User: The target is a NERD domain-containing protein from Nonomuraea, possibly just one domain of it.

Target sequence: MDHLVIGPGGVVLVDSKRWHRNSSIRGHGGRLWIGRRPADSLVQATVFEAARVGEVLRAAGWKVPVMPVVAVHGAKLPRWGALTVSGVTMLRADRLCGWIRRHPPQLSSEQVASISTAAERVFPPYSAVE

Starting nanobody, numbered sequentially along the chain: QVQLQESGGGLVAAGGSLRLSCAASGNTANIYTMGWYRQAPGKERELVASITLLGTTKYADSVKGRFTISRDNAKNTVYLAMASLKPEDTAVYYCAAKLFNWFTYSDLTLSTVDYWGQGTQVTVSS

Predicted complex (target, then binder):
Amino acid sequence: MDHLVIGPGGVVLVDSKRWHRNSSIRGHGGRLWIGRRPADSLVQATVFEAARVGEVLRAAGWKVPVMPVVAVHGAKLPRWGALTVSGVTMLRADRLCGWIRRHPPQLSSEQVASISTAAERVFPPYSAVE
Amino acid sequence: QVQLQESGGGLVAAGGSLRLSCAASGNTANIYTMGWYRQAPGKERELVASITLLGTTKYADSVKGRFTISRDNAKNTVYLAMASLKPEDTAVYYCAAKLFNWFTYSDLTLSTVDYWGQGTQVTVSS
């Protein structure tokens, strides 16, 4: 399930996924692995969605990065509970709000409001944390 | 790493057709833009056509209406269908790829290409 989080720290595309608790998520050889299988299709789908959101925002006059994040439920992540492979961040779902809040402010509240209006055509708005 | 392998080049008579293919292998999941550049002897490489992961295409004016770029995202393969070939289309054709990053808006330009193929010769005889 995809959500768009727009706040002072930027624009984050969040895809929430649940795996069995015995599954491990790892980076190896420059690829993302879930258990014993490469997760190339997940990475490509996530990149596709981030690019689609970015193009909608660009068409509305906003040249801002769209940071793709997979919020992980159930499965094990390596130390720190986060992993970035090929520009996609896998992150424990319970750490998402803290992760977003740690980004330095890049956008004014006016910019956040304008970007949120532009994004409504793609996703329901998701309020910035804080 | 990404490796790009071109195929389909060769000699063809003017007015003829060729189809180039470029298959990407390695860590390909985040390839955003693929495309073709060409370089004739003594000239700079020039963009021929590009296509994004989303299917957005660009063409050089000199090939518009004659060349068609397409892409199979599942196979990480880009194709260039070349029709109505002219002697001035003679060049080495290079596959190029640009990876996704936080700035998905960058065009495929000489300075933004992350990976190049080795090139395939296309020769169009009079």

Advisor: All structures and effects on binding here come from computation rather than measurement.

User: What does L53F, in the nanobody's CDR2, do?

Advisor: It gives a large predicted loss. Leu53 sits against Gln44, Val47 and Phe48 on a target helix, whereas the mutant has no reliable pose. A rigid aromatic ring may be too bulky there.

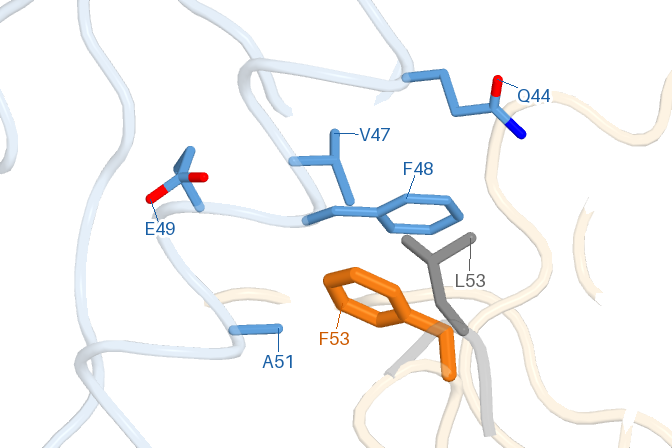
L53F beside target Gln44, Val47 and Phe48, with the old side chain gray, the new one orange and target residues blue. Each close-up shows one of several predicted models, with close polar atoms joined by dashes; the description keeps to bonds found in a majority of the models.

User: And L54R, next door?

Advisor: Predicted affinity decreases. Like leucine, arginine touches target Phe48, Ala51, Arg52 and Glu55, and it adds a salt bridge to Glu55. That pairing may not repay the cost of placing a long, charged side chain on a partly nonpolar patch beside Arg52.

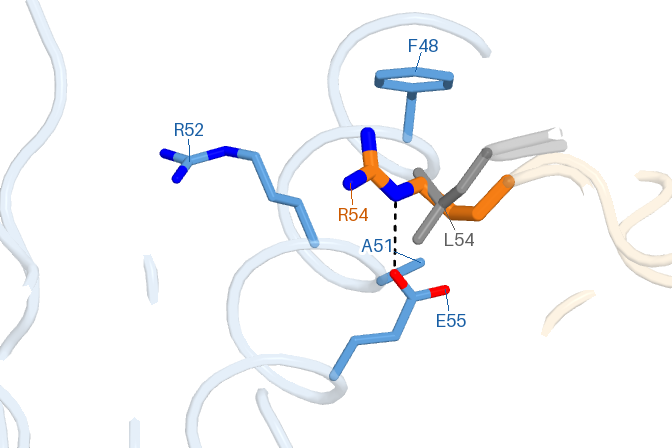
L54R with target Phe48, Ala51, Arg52 and Glu55.

User: How does L53K fare?

Advisor: It is expected to reduce affinity sharply, and its placement is uncertain. Lysine probably makes a poor replacement for leucine because it brings a charge to the target's hydrophobic Val47 and Phe48.

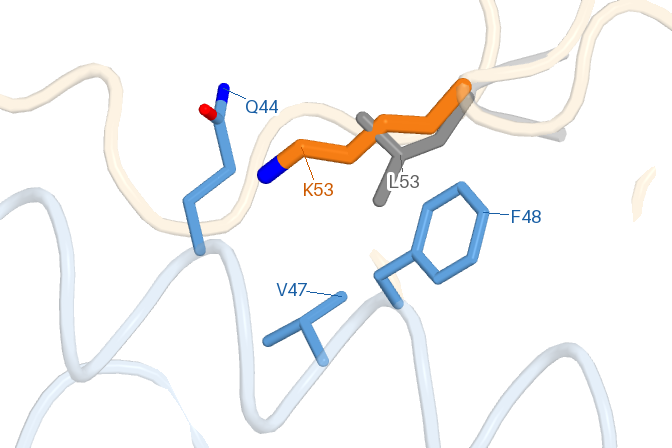
L53K laid onto the earlier design's pose, near target Gln44, Val47 and Phe48.

User: What about A29H in CDR1?

Advisor: Predicted binding is greatly reduced. Ala29 nestles against target Asp40 and Val43, but the histidine mutant finds no dependable pose. Space that suits a methyl group may not hold a ring.

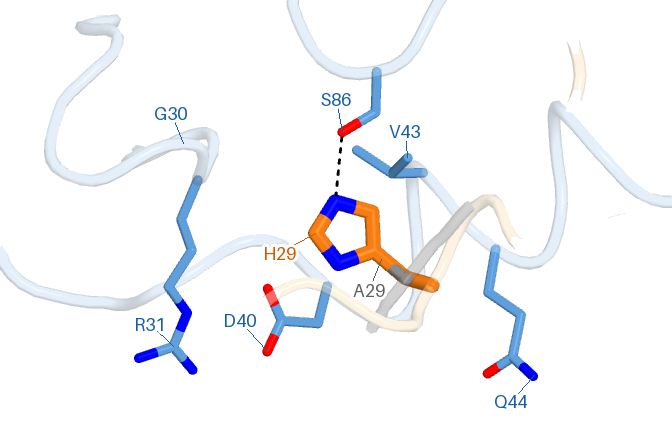
A29H with target Asp40, Val43, Gln44 and Ser86.

User: Does F103Y in CDR3 change anything?

Advisor: Predicted binding is essentially unchanged. Phe103 rests on Pro65 in a target loop, while tyrosine only grazes it. The added hydroxyl brings no evident benefit, so the working design keeps phenylalanine.

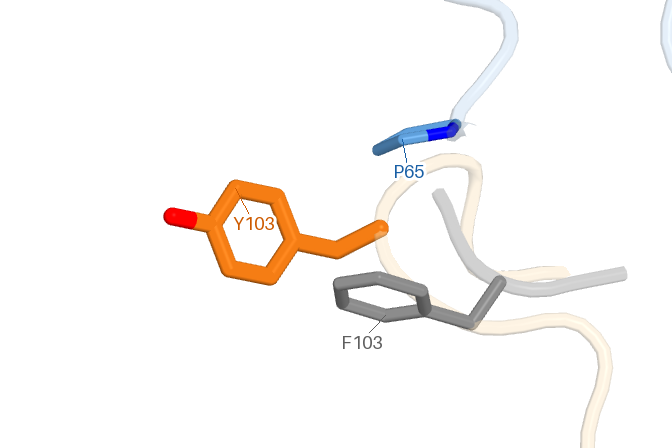
F103Y next to target Pro65.

User: What happens with Y105N, also in CDR3?

Advisor: This substitution is expected to hurt badly. Tyr105 lies against target Gly54 and Arg58, and with asparagine the complex cannot be placed reliably. Glycine leaves an open stretch of helix that a broad ring can cover and a short amide probably cannot.

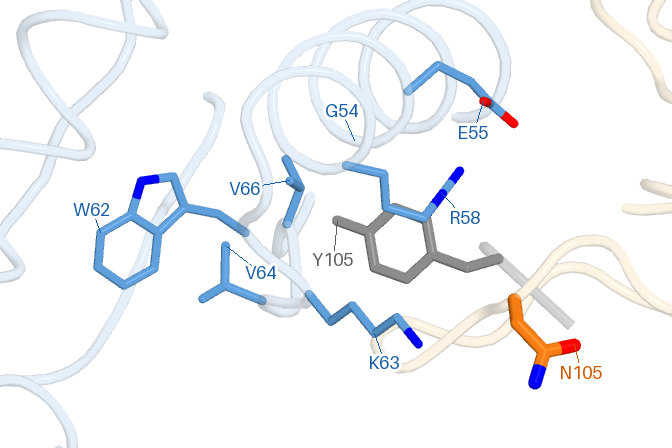
Y105N with target Gly54, Glu55 and Arg58.

User: And L54N?

Advisor: The result is a large predicted loss. Leucine's contacts with target Phe48, Ala51, Arg52 and Glu55 give way to an uncertain pose. Asparagine is close to leucine in size, which suggests that polarity is the problem.

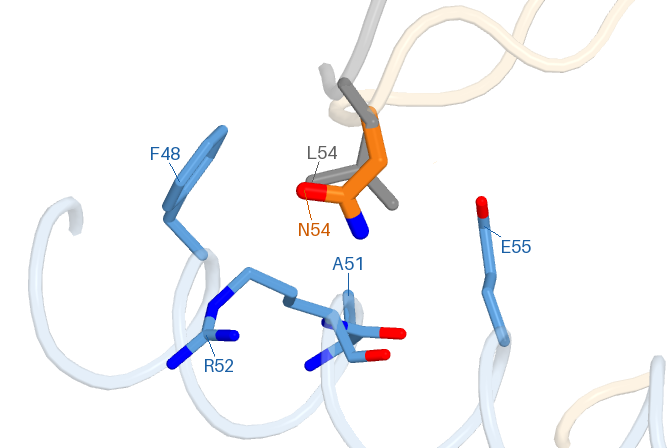
L54N among target Phe48, Ala51, Arg52 and Glu55.

User: How does Y105I compare with the working design?

Advisor: Predicted affinity decreases. Where tyrosine meets target Gly54 and Arg58, isoleucine merely brushes Gly54 and Val64. The nanobody's Leu53 also loses target Gln44. Hydrophobicity alone seems insufficient at 105 without a ring's reach and flat face.

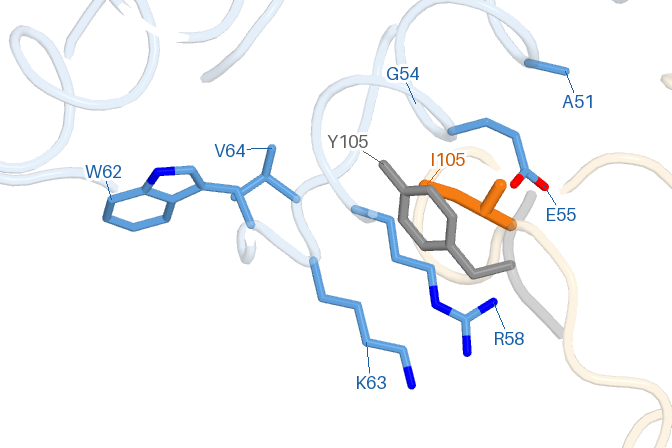
Y105I with target Gly54, Arg58 and Val64.

User: What does W102A in CDR3 do?

Advisor: It gives a predicted gain and enters the working design. Trp102 leans on target Pro65 and Met67, while alanine only skims the stretch from Pro65 to Pro68. The nanobody's Phe103 now reaches Met67, although its Tyr105 loses target Gly54. Removing the bulky indole may let the loop settle more comfortably.

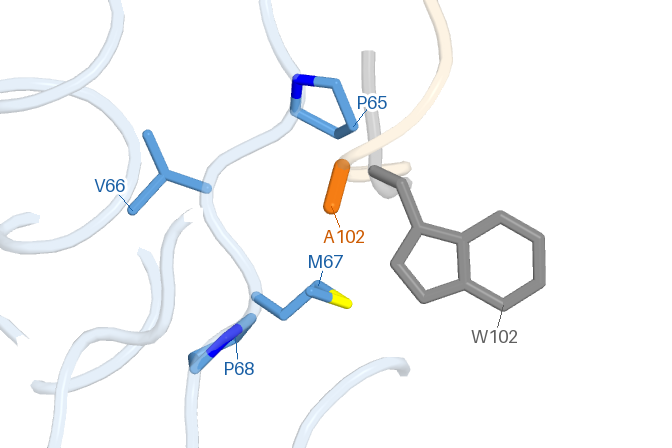
W102A along target Pro65, Val66, Met67 and Pro68.

User: With Ala102 in place, what about L53I?

Advisor: Predicted affinity holds about steady, so Leu53 stays. In this background both isomers touch just Phe48 on the target, and the mutant's Phe100 picks up target Ala50. Keeping the size and aliphatic character probably explains the tolerance.

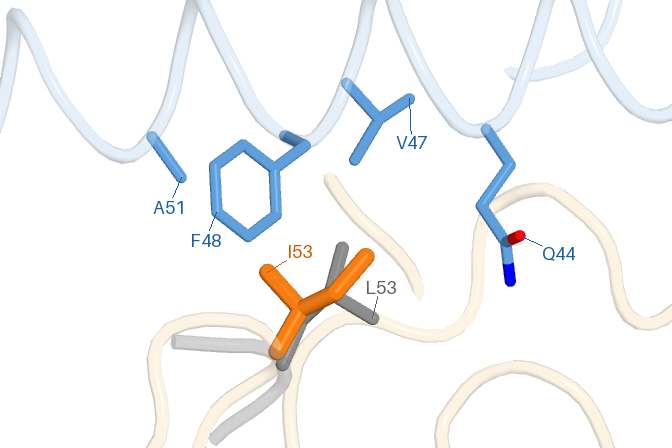
L53I near target Gln44, Val47, Phe48 and Ala51.

User: And L54V?

Advisor: This is expected to enhance affinity, and it joins Ala102 in the working design. Valine keeps leucine's contacts with target Phe48, Ala51, Arg52 and Glu55, while the nanobody's Thr52 now touches Glu55 and hydrogen-bonds to it. Nanobody Asn27 shifts its hydrogen bond from the backbone of target Gly29 to Gly30, and nanobody Tyr105 loses target Lys63. A shorter nonpolar side chain may let CDR2 sit closer to the helix.

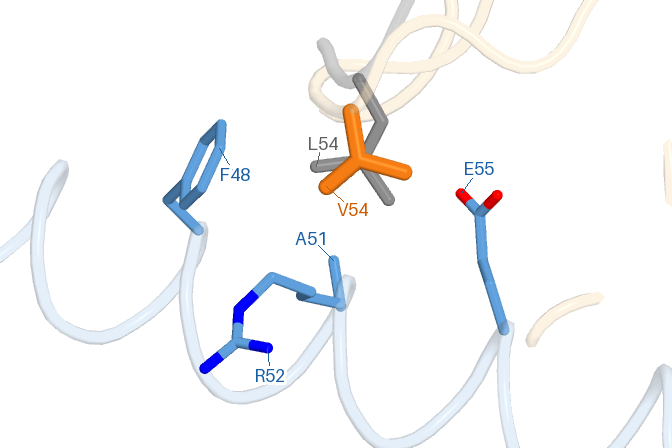
L54V against target Phe48, Ala51, Arg52 and Glu55.

User: What does L53I do alongside Val54?

Advisor: Here predicted binding is improved, and Ile53 is carried forward. Leucine touches target Val47 and Phe48, isoleucine only Phe48. The backbone of framework residue Asn73 gains a hydrogen bond to target Gln44, while nanobody Tyr105 loses its packing against target Arg58. These contacts do not clearly explain the gain, but the earlier neutral result suggests that the best shape at 53 depends on its neighbor.

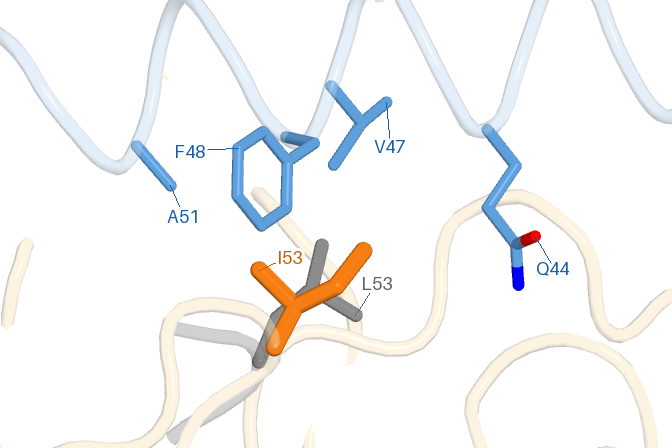
L53I with target Gln44, Val47, Phe48 and Ala51.

User: How about V54W?

Advisor: Predicted affinity decreases steeply. Valine fits among target Phe48, Ala51, Arg52 and Glu55, whereas the tryptophan mutant has no trustworthy pose. Given the arginine and asparagine results, this site appears to need a side chain that is both compact and nonpolar.

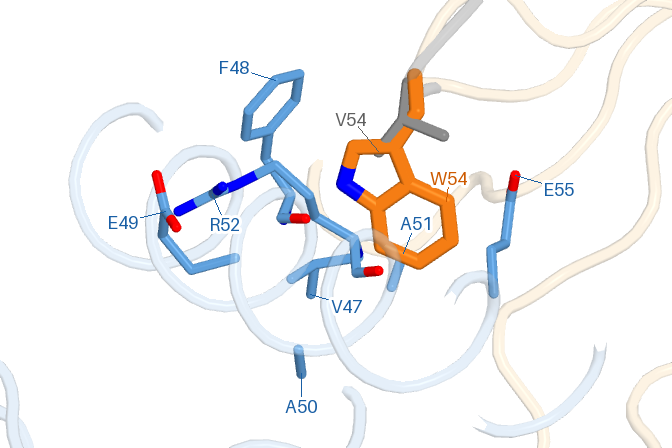
V54W laid onto the earlier design's pose, near target Phe48, Ala51, Arg52 and Glu55.

User: What does F103Y do in the current working design?

Advisor: Predicted binding is again about the same, and Phe103 remains. Phenylalanine touches target Pro65 and Met67, while tyrosine keeps only Pro65. Possibly in compensation, nanobody Ala102 forms a backbone-to-backbone hydrogen bond with target Val66, and Tyr105 settles back against target Arg58.

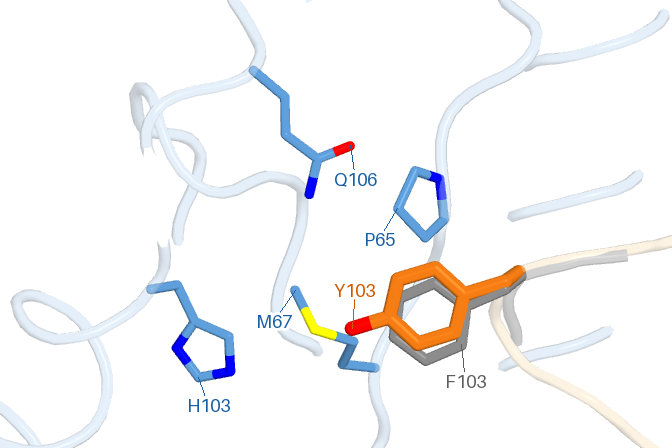
F103Y beside target Pro65 and Met67.

User: And Y105F?

Advisor: There is no appreciable predicted gain or loss, so tyrosine stays. Phenylalanine gives up the hydrogen bond to target Ala50's backbone, but keeps the Gly54 contact and its own backbone hydrogen bond to Arg58, and adds target Ala51 and Val66. Nanobody Ala102 also bonds to the Val66 backbone. Together with the asparagine and isoleucine mutants, this suggests that the ring matters more than the hydroxyl.

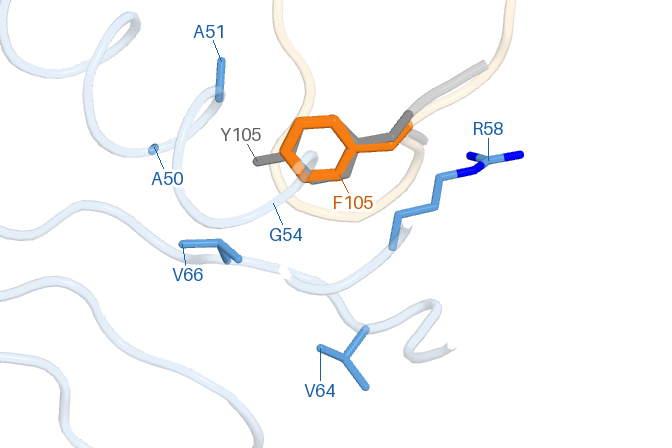
Y105F with target Ala50, Ala51, Gly54, Arg58 and Val66.

User: What is the effect of N30G in CDR1?

Advisor: It is expected neither to help nor to hurt, and is not adopted. Asn30 rests on target Ser86, while glycine makes only glancing contact with Ser86 and Val47. Nanobody Tyr105 regains its packing against target Arg58. The asparagine side chain seems to contribute little.

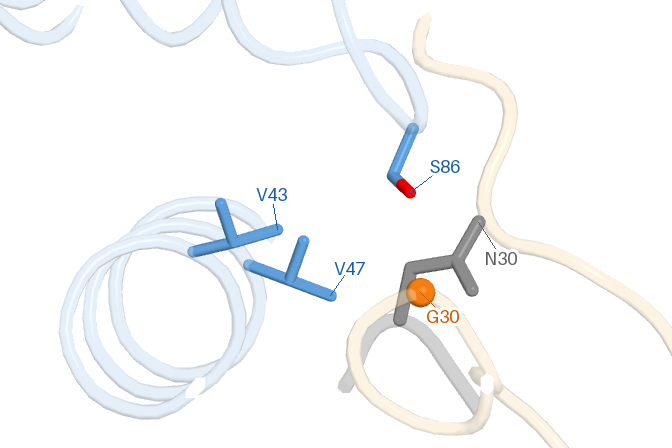
N30G near target Val43, Val47 and Ser86.

User: And D107G in CDR3?

Advisor: Predicted binding barely changes, so Asp107 is retained. Its salt bridge to target Arg58 disappears and glycine makes no lasting contact, though nanobody Ala102 gains the backbone hydrogen bond to target Val66. The ion pair may be worth little, as is common where water competes for the charges.

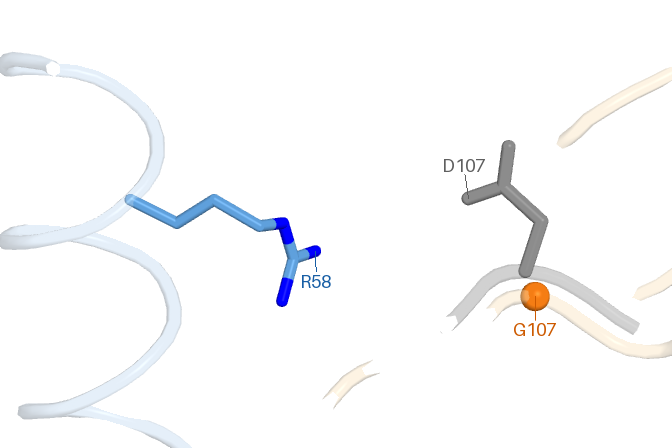
D107G beside target Arg58.

User: Which design comes out best overall?

Advisor: The L53I/L54V/W102A mutant, with a large predicted gain over the start and a confidently modelled interface.

Its sequence is: QVQLQESGGGLVAAGGSLRLSCAASGNTANIYTMGWYRQAPGKERELVASITIVGTTKYADSVKGRFTISRDNAKNTVYLAMASLKPEDTAVYYCAAKLFNAFTYSDLTLSTVDYWGQGTQVTVSS

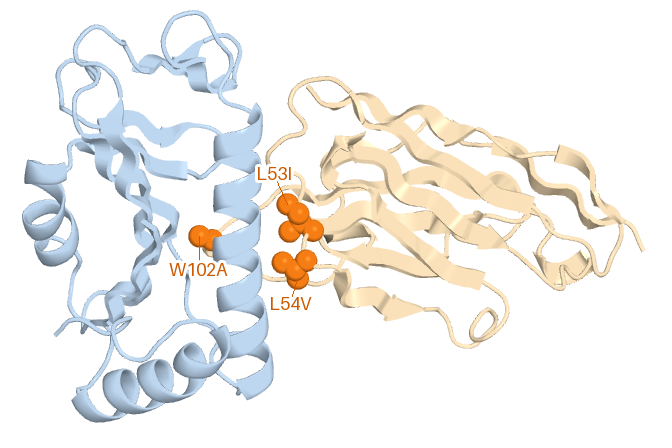
The whole final complex, with the target pale blue, the nanobody pale orange and side chains that differ from the start as orange spheres.

User: What does this target want from a binder?

Advisor: The predictions favor close, largely nonpolar contact along the target helix from Asp40 to Arg58. They prefer compact aliphatic side chains at nanobody positions 53 and 54, best as isoleucine and valine together, against target Phe48 and its neighbors. Position 105 calls for an aromatic ring over target Gly54, and position 29 does better with alanine than histidine.

By target Pro65 and Met67, the predictions favor alanine over tryptophan at 102 and accept phenylalanine or tyrosine at 103. Nanobody Phe100 covers target Val47, Ala50 and Pro68, while Tyr32, Thr52 and Thr56 hydrogen-bond to target Glu55, and Asn73 and Asn76 to Gln44, though no mutant tests these positions.

The predictions argue against bulky rings at 29, 53 and 54, positive charge at 53 or 54, a polar amide at 54, and losing the ring at 105. Salt bridges appear to count for less than fit: the one gained at 54 accompanies a predicted loss, and the one at 107 seems dispensable.